The binder covered a surface of the DUF2513 domain-containing protein from Vibrionales made up of two short strands, the turn between them and several neighbouring loops. This surface offered exposed backbone for hydrogen bonding, along with hydrophobic side chains bordered by charged ones.

Target sequence: MRIDVQYISSLLSVFLESDTAHITLSVLENAGVKIYTDDRKGLDEKFVFHAQLLVENGLVSDKDLRSDSLNTFGISYNKSGGTIVERDVRLTQQGHDFASALNNKEVLEKLKTELTNAPFRVLFDGSQKLLEHYLTKKLDALLA

Starting minibinder, 63 residues: QESSTFNLKDVVPIDDYYIVRFFNDDLPFKPVEFNKSGEQTLDDDNEVEVKFSGDDATITLLQ

In the starting complex, R21 and F23 on the binder's second strand made backbone hydrogen bonds with target I84 and G82. Binder S4, F6, V11, V20 and F22 gathered around target T83 and V85, while binder F29 reached from a loop toward target Y36 and R40.

All structures and outcomes here are predictions, with no experimental measurements behind them. Each design was made from, and compared with, the best one so far, called the reference.

## Design 1: S4L/F23Q

Predicted affinity for S4L/F23Q showed a large decline from the reference. Binder S4 had hydrogen-bonded to target T83, and the F23 ring had nestled among target L43, Y77, I84 and nearby glycines. The variant could not be placed reliably. Losing either the hydroxyl or the hydrophobic ring could have been costly, but the effects were not separable.

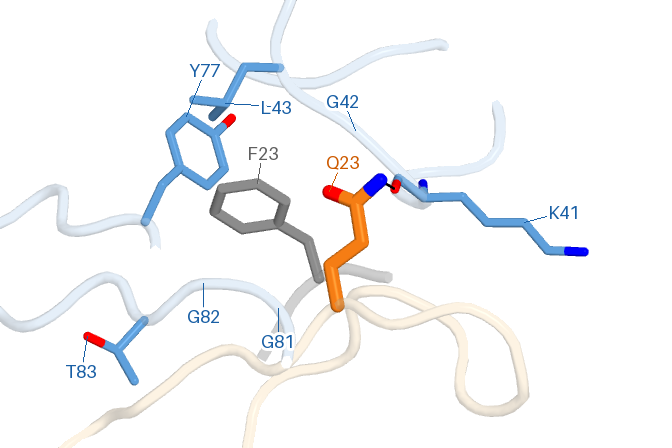
Binder F23Q is shown with the old side chain in gray, the new one in orange, and target residues including L43, Y77 and G82 in blue. In every panel, a dashed line is a polar contact in that particular model; the text counts only contacts that most of the models share.

## Design 2: V20F/F23Y

Modelling placed V20F/F23Y far below the reference. Binder V20 had rested against target T83 and V85, and F23 had occupied the hydrophobic patch nearby. Both substitutions added bulk, so crowding was a possible cause, although no dependable model of the complex was available to confirm it.

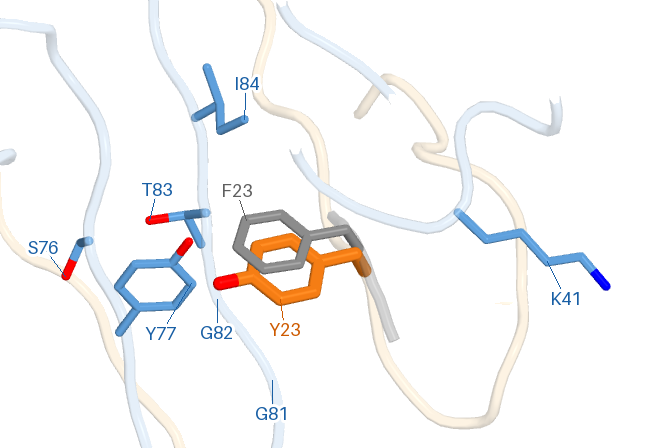
Binder F23Y is shown with target residues including Y77, G82 and I84.

## Design 3: E2Q

The E2Q variant was predicted to bind about as strongly as the reference and was not kept. Glutamine preserved the hydrogen bond to target S80 and also lay against that residue, suggesting that the negative charge was dispensable. Binder D10 lost its salt bridge to target R66, and binder F23 its contact with target L43, without evident net cost.

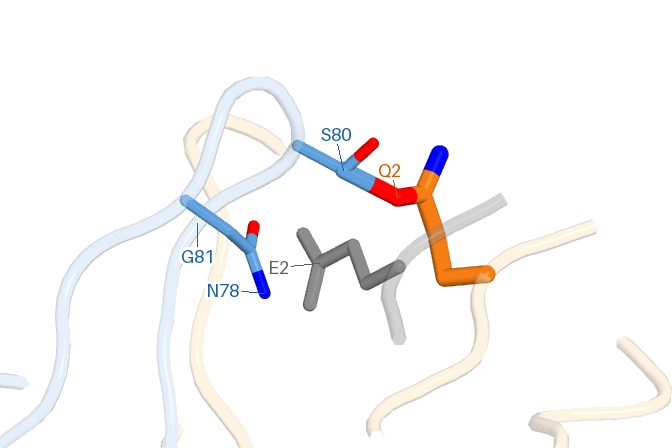
Binder E2Q is shown with target N78, S80 and G81.

## Design 4: E2H/F29W

Computed against the reference, E2H/F29W was flat for binding and was set aside. Histidine only grazed target S80, giving up the hydrogen bond. Tryptophan retained the phenylalanine's contacts with target Y36, R40 and I84, but not K41. Both positions appeared tolerant, though opposing effects could have cancelled.

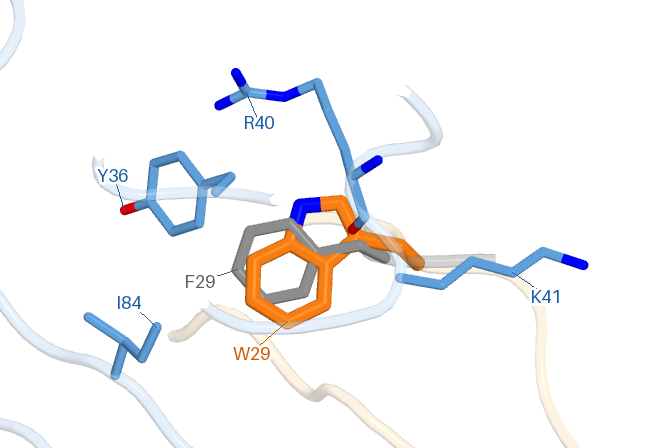
Binder F29W is shown with target Y36, R40, K41 and I84.

## Design 5: V11R

Following V11R, the target was expected to be bound worse than by the reference. The valine had made a hydrophobic contact with target V85, and the variant's placement was uncertain. A long, charged side chain probably suited this small nonpolar contact poorly.

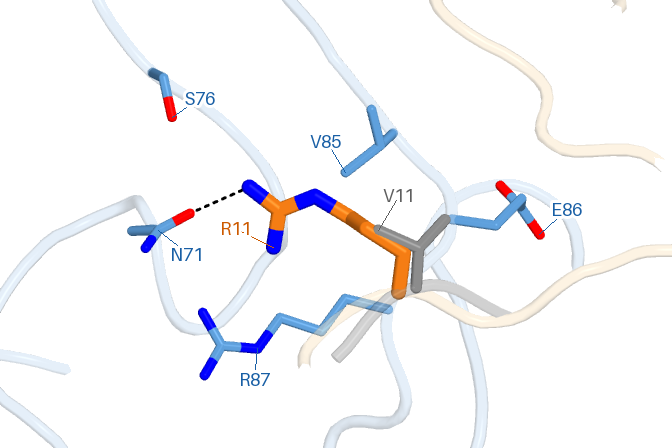
Binder V11R is shown with target residues including V85, E86 and R87.

## Design 6: F22L

F22L left the modelled stability of the complex about unchanged and was not adopted. Phenylalanine had leaned on target T83, whereas leucine merely brushed target G82 and T83. Binder D10 also lost its salt bridge to target R87. Neither the ring nor that ion pair seemed essential.

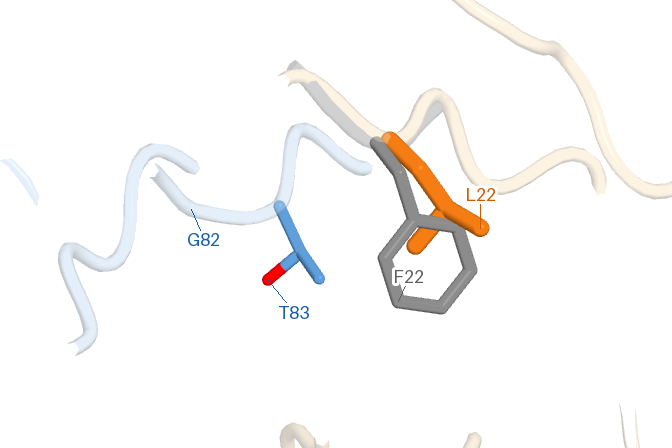
Binder F22L is shown with target G82 and T83.

## Design 7: R21E/F23A

For R21E/F23A, predicted affinity fell steeply from the reference. Binder R21 had lain near the similarly charged target R40, so glutamate might have eased a repulsion. Alanine, however, removed the ring that had contacted target L43, Y77 and I84. No reliable arrangement emerged, and the loss could not be assigned to either substitution alone.

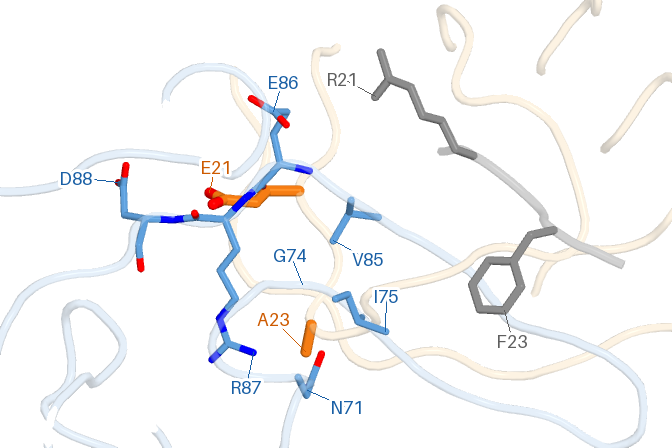
Binder R21E/F23A is laid onto the earlier design's pose, with target residues including I75, V85, E86 and R87.

## Design 8: I19Y/L27Y

Prediction placed I19Y/L27Y above the reference. Binder Y19 skimmed target I84 and V85, as isoleucine had, and now also E86. Binder Y27 lightly touched target R40 and K41, where leucine had made no lasting contact.

The clearer changes lay elsewhere: binder R21 gained a hydrogen bond to target Y36, and the backbone of binder F29 bonded to that of target R40. One or both tyrosines may therefore have helped indirectly, by settling nearby residues. This design became the reference.

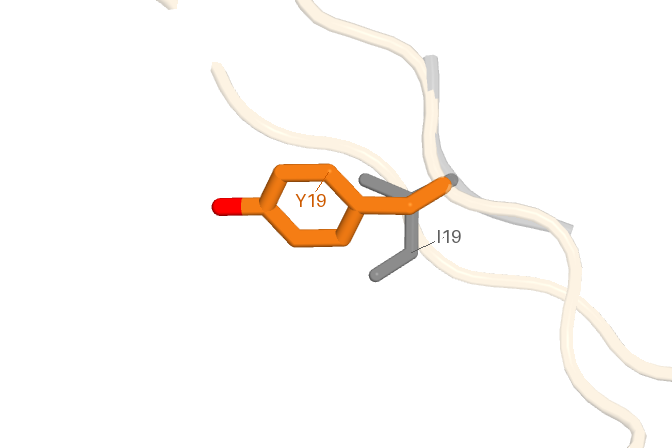
Binder I19Y is shown with no target residue close enough to be drawn.

## Design 9: F22Y

The computed effect of F22Y on binding was negative relative to the new reference. Firm contact with target T83 gave way to a light touch on target G82 and T83, although binder F29 gained contact with target K41. Leucine had loosened position 22 similarly without penalty, so the contacts did not explain the decline. The added hydroxyl may have been poorly accommodated.

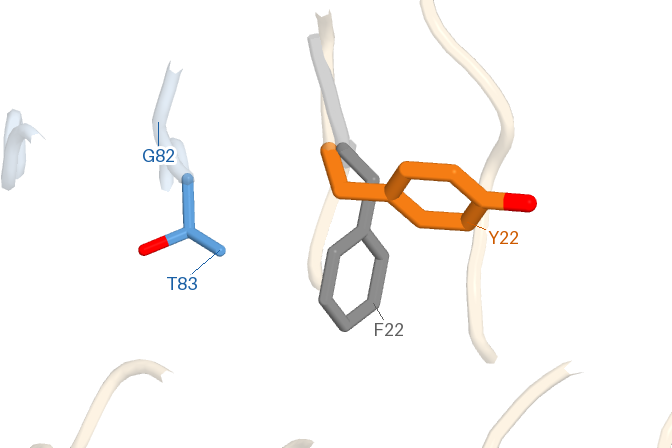
Binder F22Y is shown with target G82 and T83.

## Design 10: F29V

After F29V, the target was predicted to be bound better than by the reference. Valine kept the contact with target Y36 and the backbone hydrogen bond to target R40, while giving up the ring's packing against target R40, G42 and I84. Binder P28 now rested on target R40, suggesting that the smaller side chain let the loop sit more comfortably. F29V was carried forward.

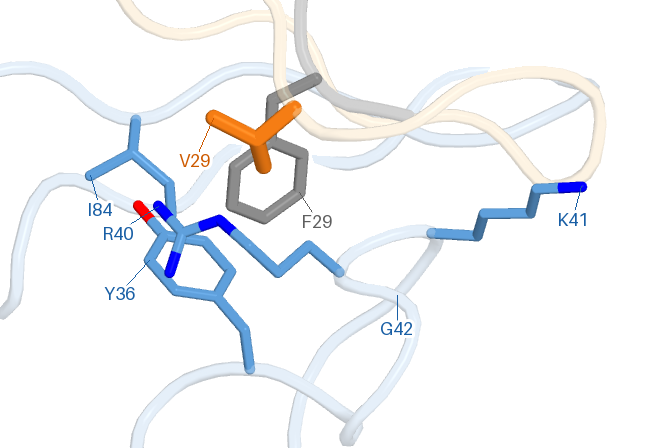
Binder F29V is shown with target residues including Y36, R40 and I84.

## Design 11: R21H

R21H destabilized the modelled complex relative to the reference. By this stage, the arginine formed salt bridges with target E29 and E86, hydrogen-bonded to target Y36 and lay against target I84. Histidine retained only the backbone bond to target I84. Being shorter and mostly uncharged, it presumably could not engage the acidic side chains.

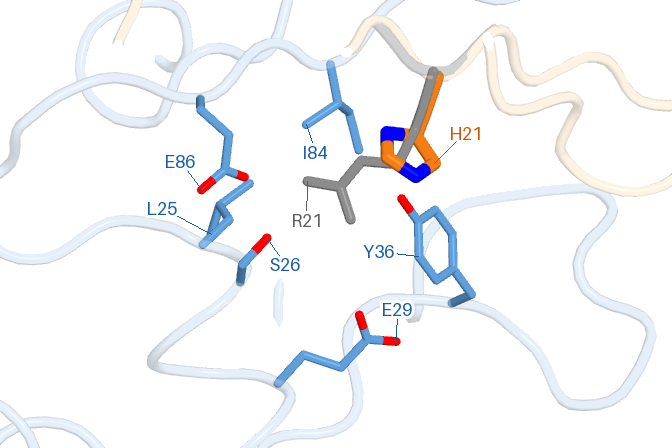
Binder R21H is shown with target residues including E29, Y36, I84 and E86.

## Design 12: S4V/V12K

Predicted affinity for S4V/V12K dropped far below that of the reference. Binder V4 still touched target T83 but lacked the hydrogen bond, and binder F22 and F23 both lost contact with that threonine. Binder K12 kept its backbone bond and packing with target E86, while trading packing against target R87 and D88 for a salt bridge to D88. The new ion pair did not rescue the design, and either substitution could have been responsible.

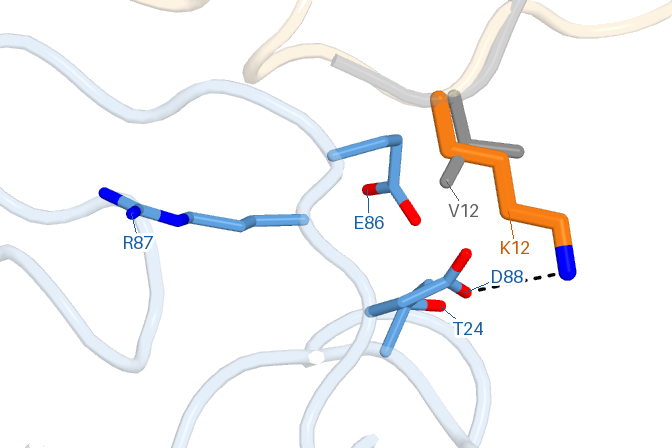
Binder V12K is shown with target T24, E86, R87 and D88.

## Design 13: S4Q/F23Y

Modelling put S4Q/F23Y far beneath the reference. Glutamine lay against target S76 and T83 without reproducing serine's hydrogen bond. Tyrosine kept the backbone bond to target G82 but lost contact with target Y77 and T83. The links from binder E2 to target S80 and from binder R21 to target E29 also disappeared. Both substituted sites were disturbed, so neither could be singled out.

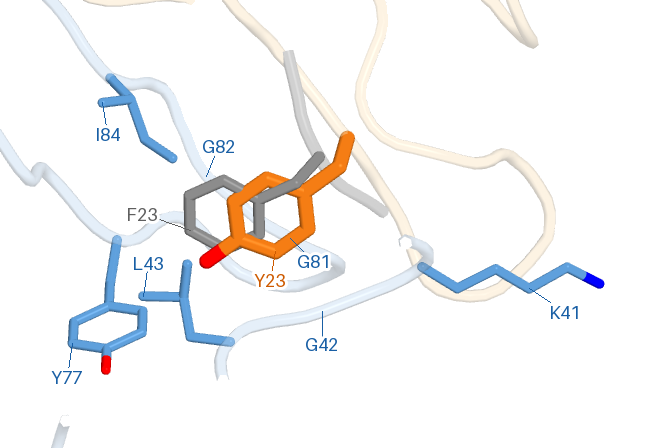
Binder F23Y is shown with target residues including L43, Y77, G82 and I84.

## Design 14: S4V

The S4V variant was predicted to bind far less strongly than the reference. Valine touched target T83 but had no hydroxyl to bond with it. Binder F22 and F23 again left that threonine, with F23 gaining target K41 and G42, and binder D25 formed a backbone bond to target S80.

The small polar serine thus appeared to hold the binder's strands in position over the target. S4V alone sufficed for a large loss, which left the effect of V12K in design 12 unresolved.

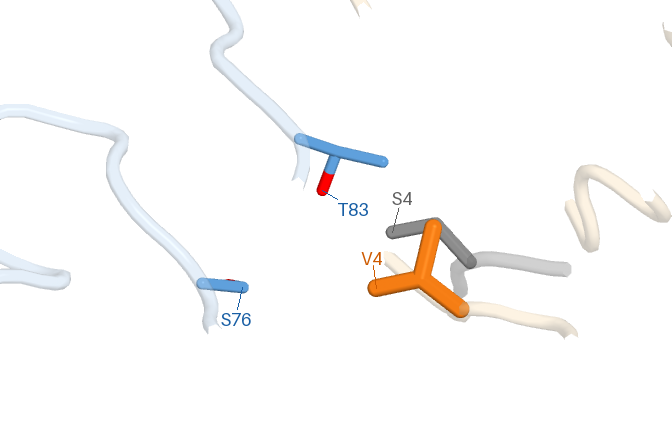
Binder S4V is shown with target S76 and T83.

## Design 15: D25P

Computed against the reference, D25P was positive for binding. Proline, like aspartate, made only glancing contact with target K41 and S80. Binder E2 lost its hydrogen bond to target S80, and binder P28 its packing against target R40, so the contacts did not account for the gain. Proline restricts the backbone and may have favored a loop shape suited to binding. D25P joined the reference.

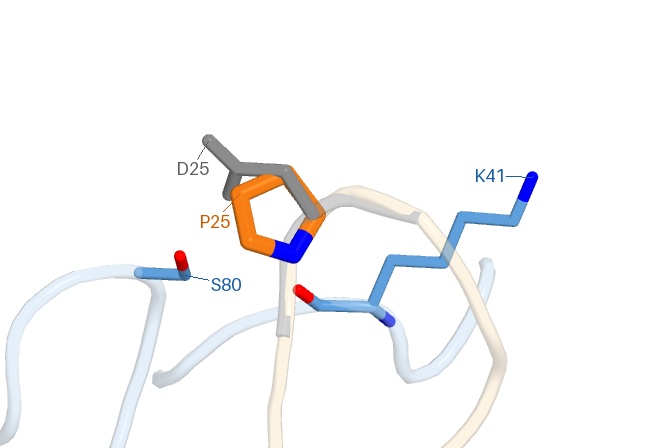
Binder D25P is shown with target K41 and S80.

## Design 16: P28G

With P28G, the target was expected to be held less well than by the reference. Proline had rested against target K41, whereas glycine scarcely reached target R40 or K41. Binder R21 also lost a hydrogen bond to target S26. Reduced packing and a more flexible loop were both plausible causes.

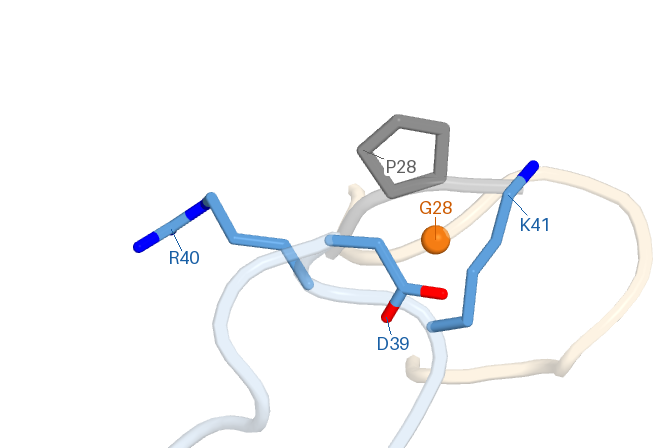
Binder P28G is shown with target D39, R40 and K41.

## Design 17: E2Q/Y19V

E2Q/Y19V made the predicted complex less stable than that of the reference. Glutamine made firmer contact with target S80, but valine lost the packing that binder Y19 had by now established against target E86. Binder R21 also lost its links to target S26, E29 and Y36. Since E2Q had been neutral earlier, albeit in another background, Y19V was the likelier cause, perhaps because the ring helped to position the arginine.

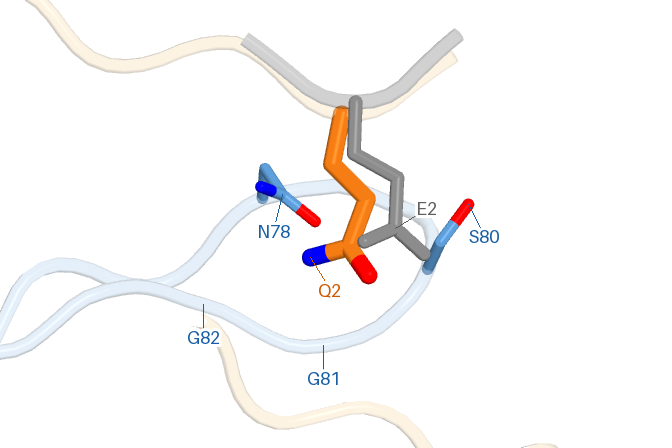
Binder E2Q is shown with target N78, S80, G81 and G82.

## Design 18: P25S

Predicted affinity for P25S declined from the reference. Serine gained a backbone hydrogen bond to target K41, which proline had only brushed, while binder R21 lost its bond to target S26. The result fitted the idea that backbone restraint mattered more here than an added local contact.

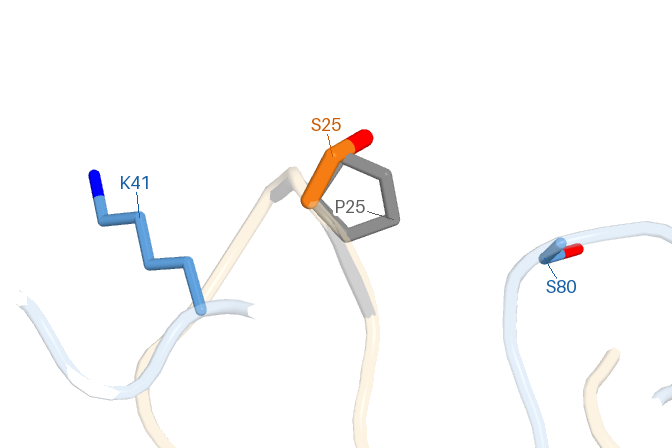
Binder P25S is shown with target K41 and S80.

## Design 19: Q1G/R21H

Computation placed Q1G/R21H below the reference. Neither residue at binder position 1 engaged the target consistently. Histidine kept the backbone bond to target I84 but lost arginine's packing there, its hydrogen bonds to target S26 and Y36, and its salt bridges to target E29 and E86. As R21H alone had also been unfavorable, it probably explained the decline.

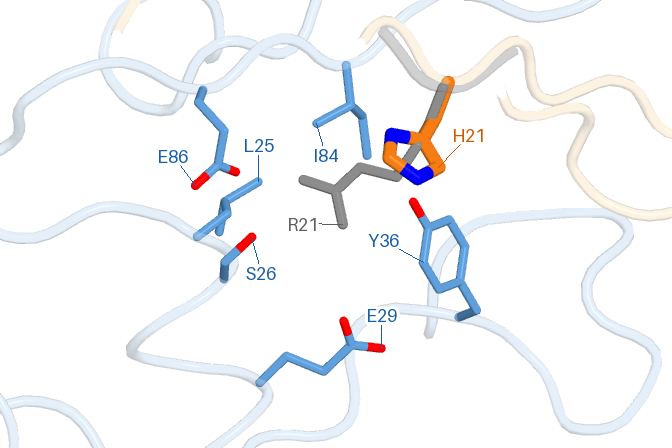
Binder R21H is shown with target residues including S26, E29, Y36 and E86.

## What the target asks of a binder

The best design overall was design 15, which carried I19Y/D25P/L27Y/F29V. It was predicted to bind far better than the starting design, and its interface was modelled with confidence.

Final sequence: QESSTFNLKDVVPIDDYYYVRFFNPDYPVKPVEFNKSGEQTLDDDNEVEVKFSGDDATITLLQ

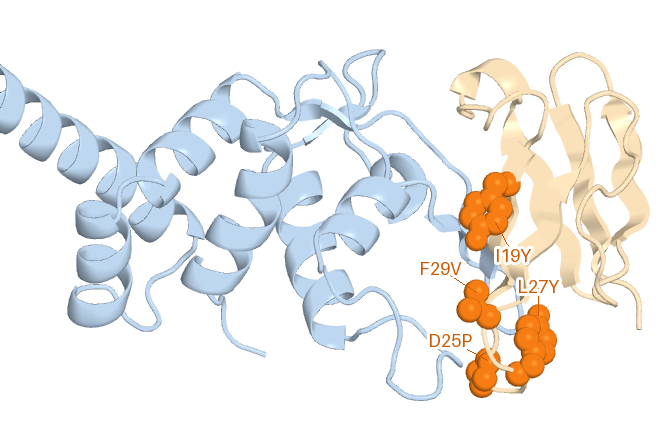
The whole final complex is shown with the target in pale blue, the binder in pale orange and the side chains that differ from the start as orange spheres.

The predictions favored a binder that paired its backbone with target G82, I84 and E86 and covered target T83 and V85 with nonpolar side chains such as binder F6, V11 and V20. The clearest side-chain preferences were serine at binder position 4, bonding to target T83, and arginine at 21, reaching target S26, E29, Y36 and E86. Binder F23 filled the hydrophobic patch around target L43, Y77 and I84. Every design that replaced it fared far worse, although each also carried a second substitution.

In the binder's adjoining loop, the predictions favored prolines at 25 and 28 and a compact valine at 29, beside target Y36 and R40. Tyrosines at 19 and 27 were favored as a pair. Binder position 2 appeared tolerant, and position 22 accepted leucine as well as phenylalanine.

The predictions argued against valine at binder position 4, arginine at 11, histidine at 21, tyrosine at 22 and more flexible residues in place of the loop prolines. They also cautioned against judging a substitution by a new salt bridge or hydrogen bond alone, since both appeared in designs expected to bind more weakly.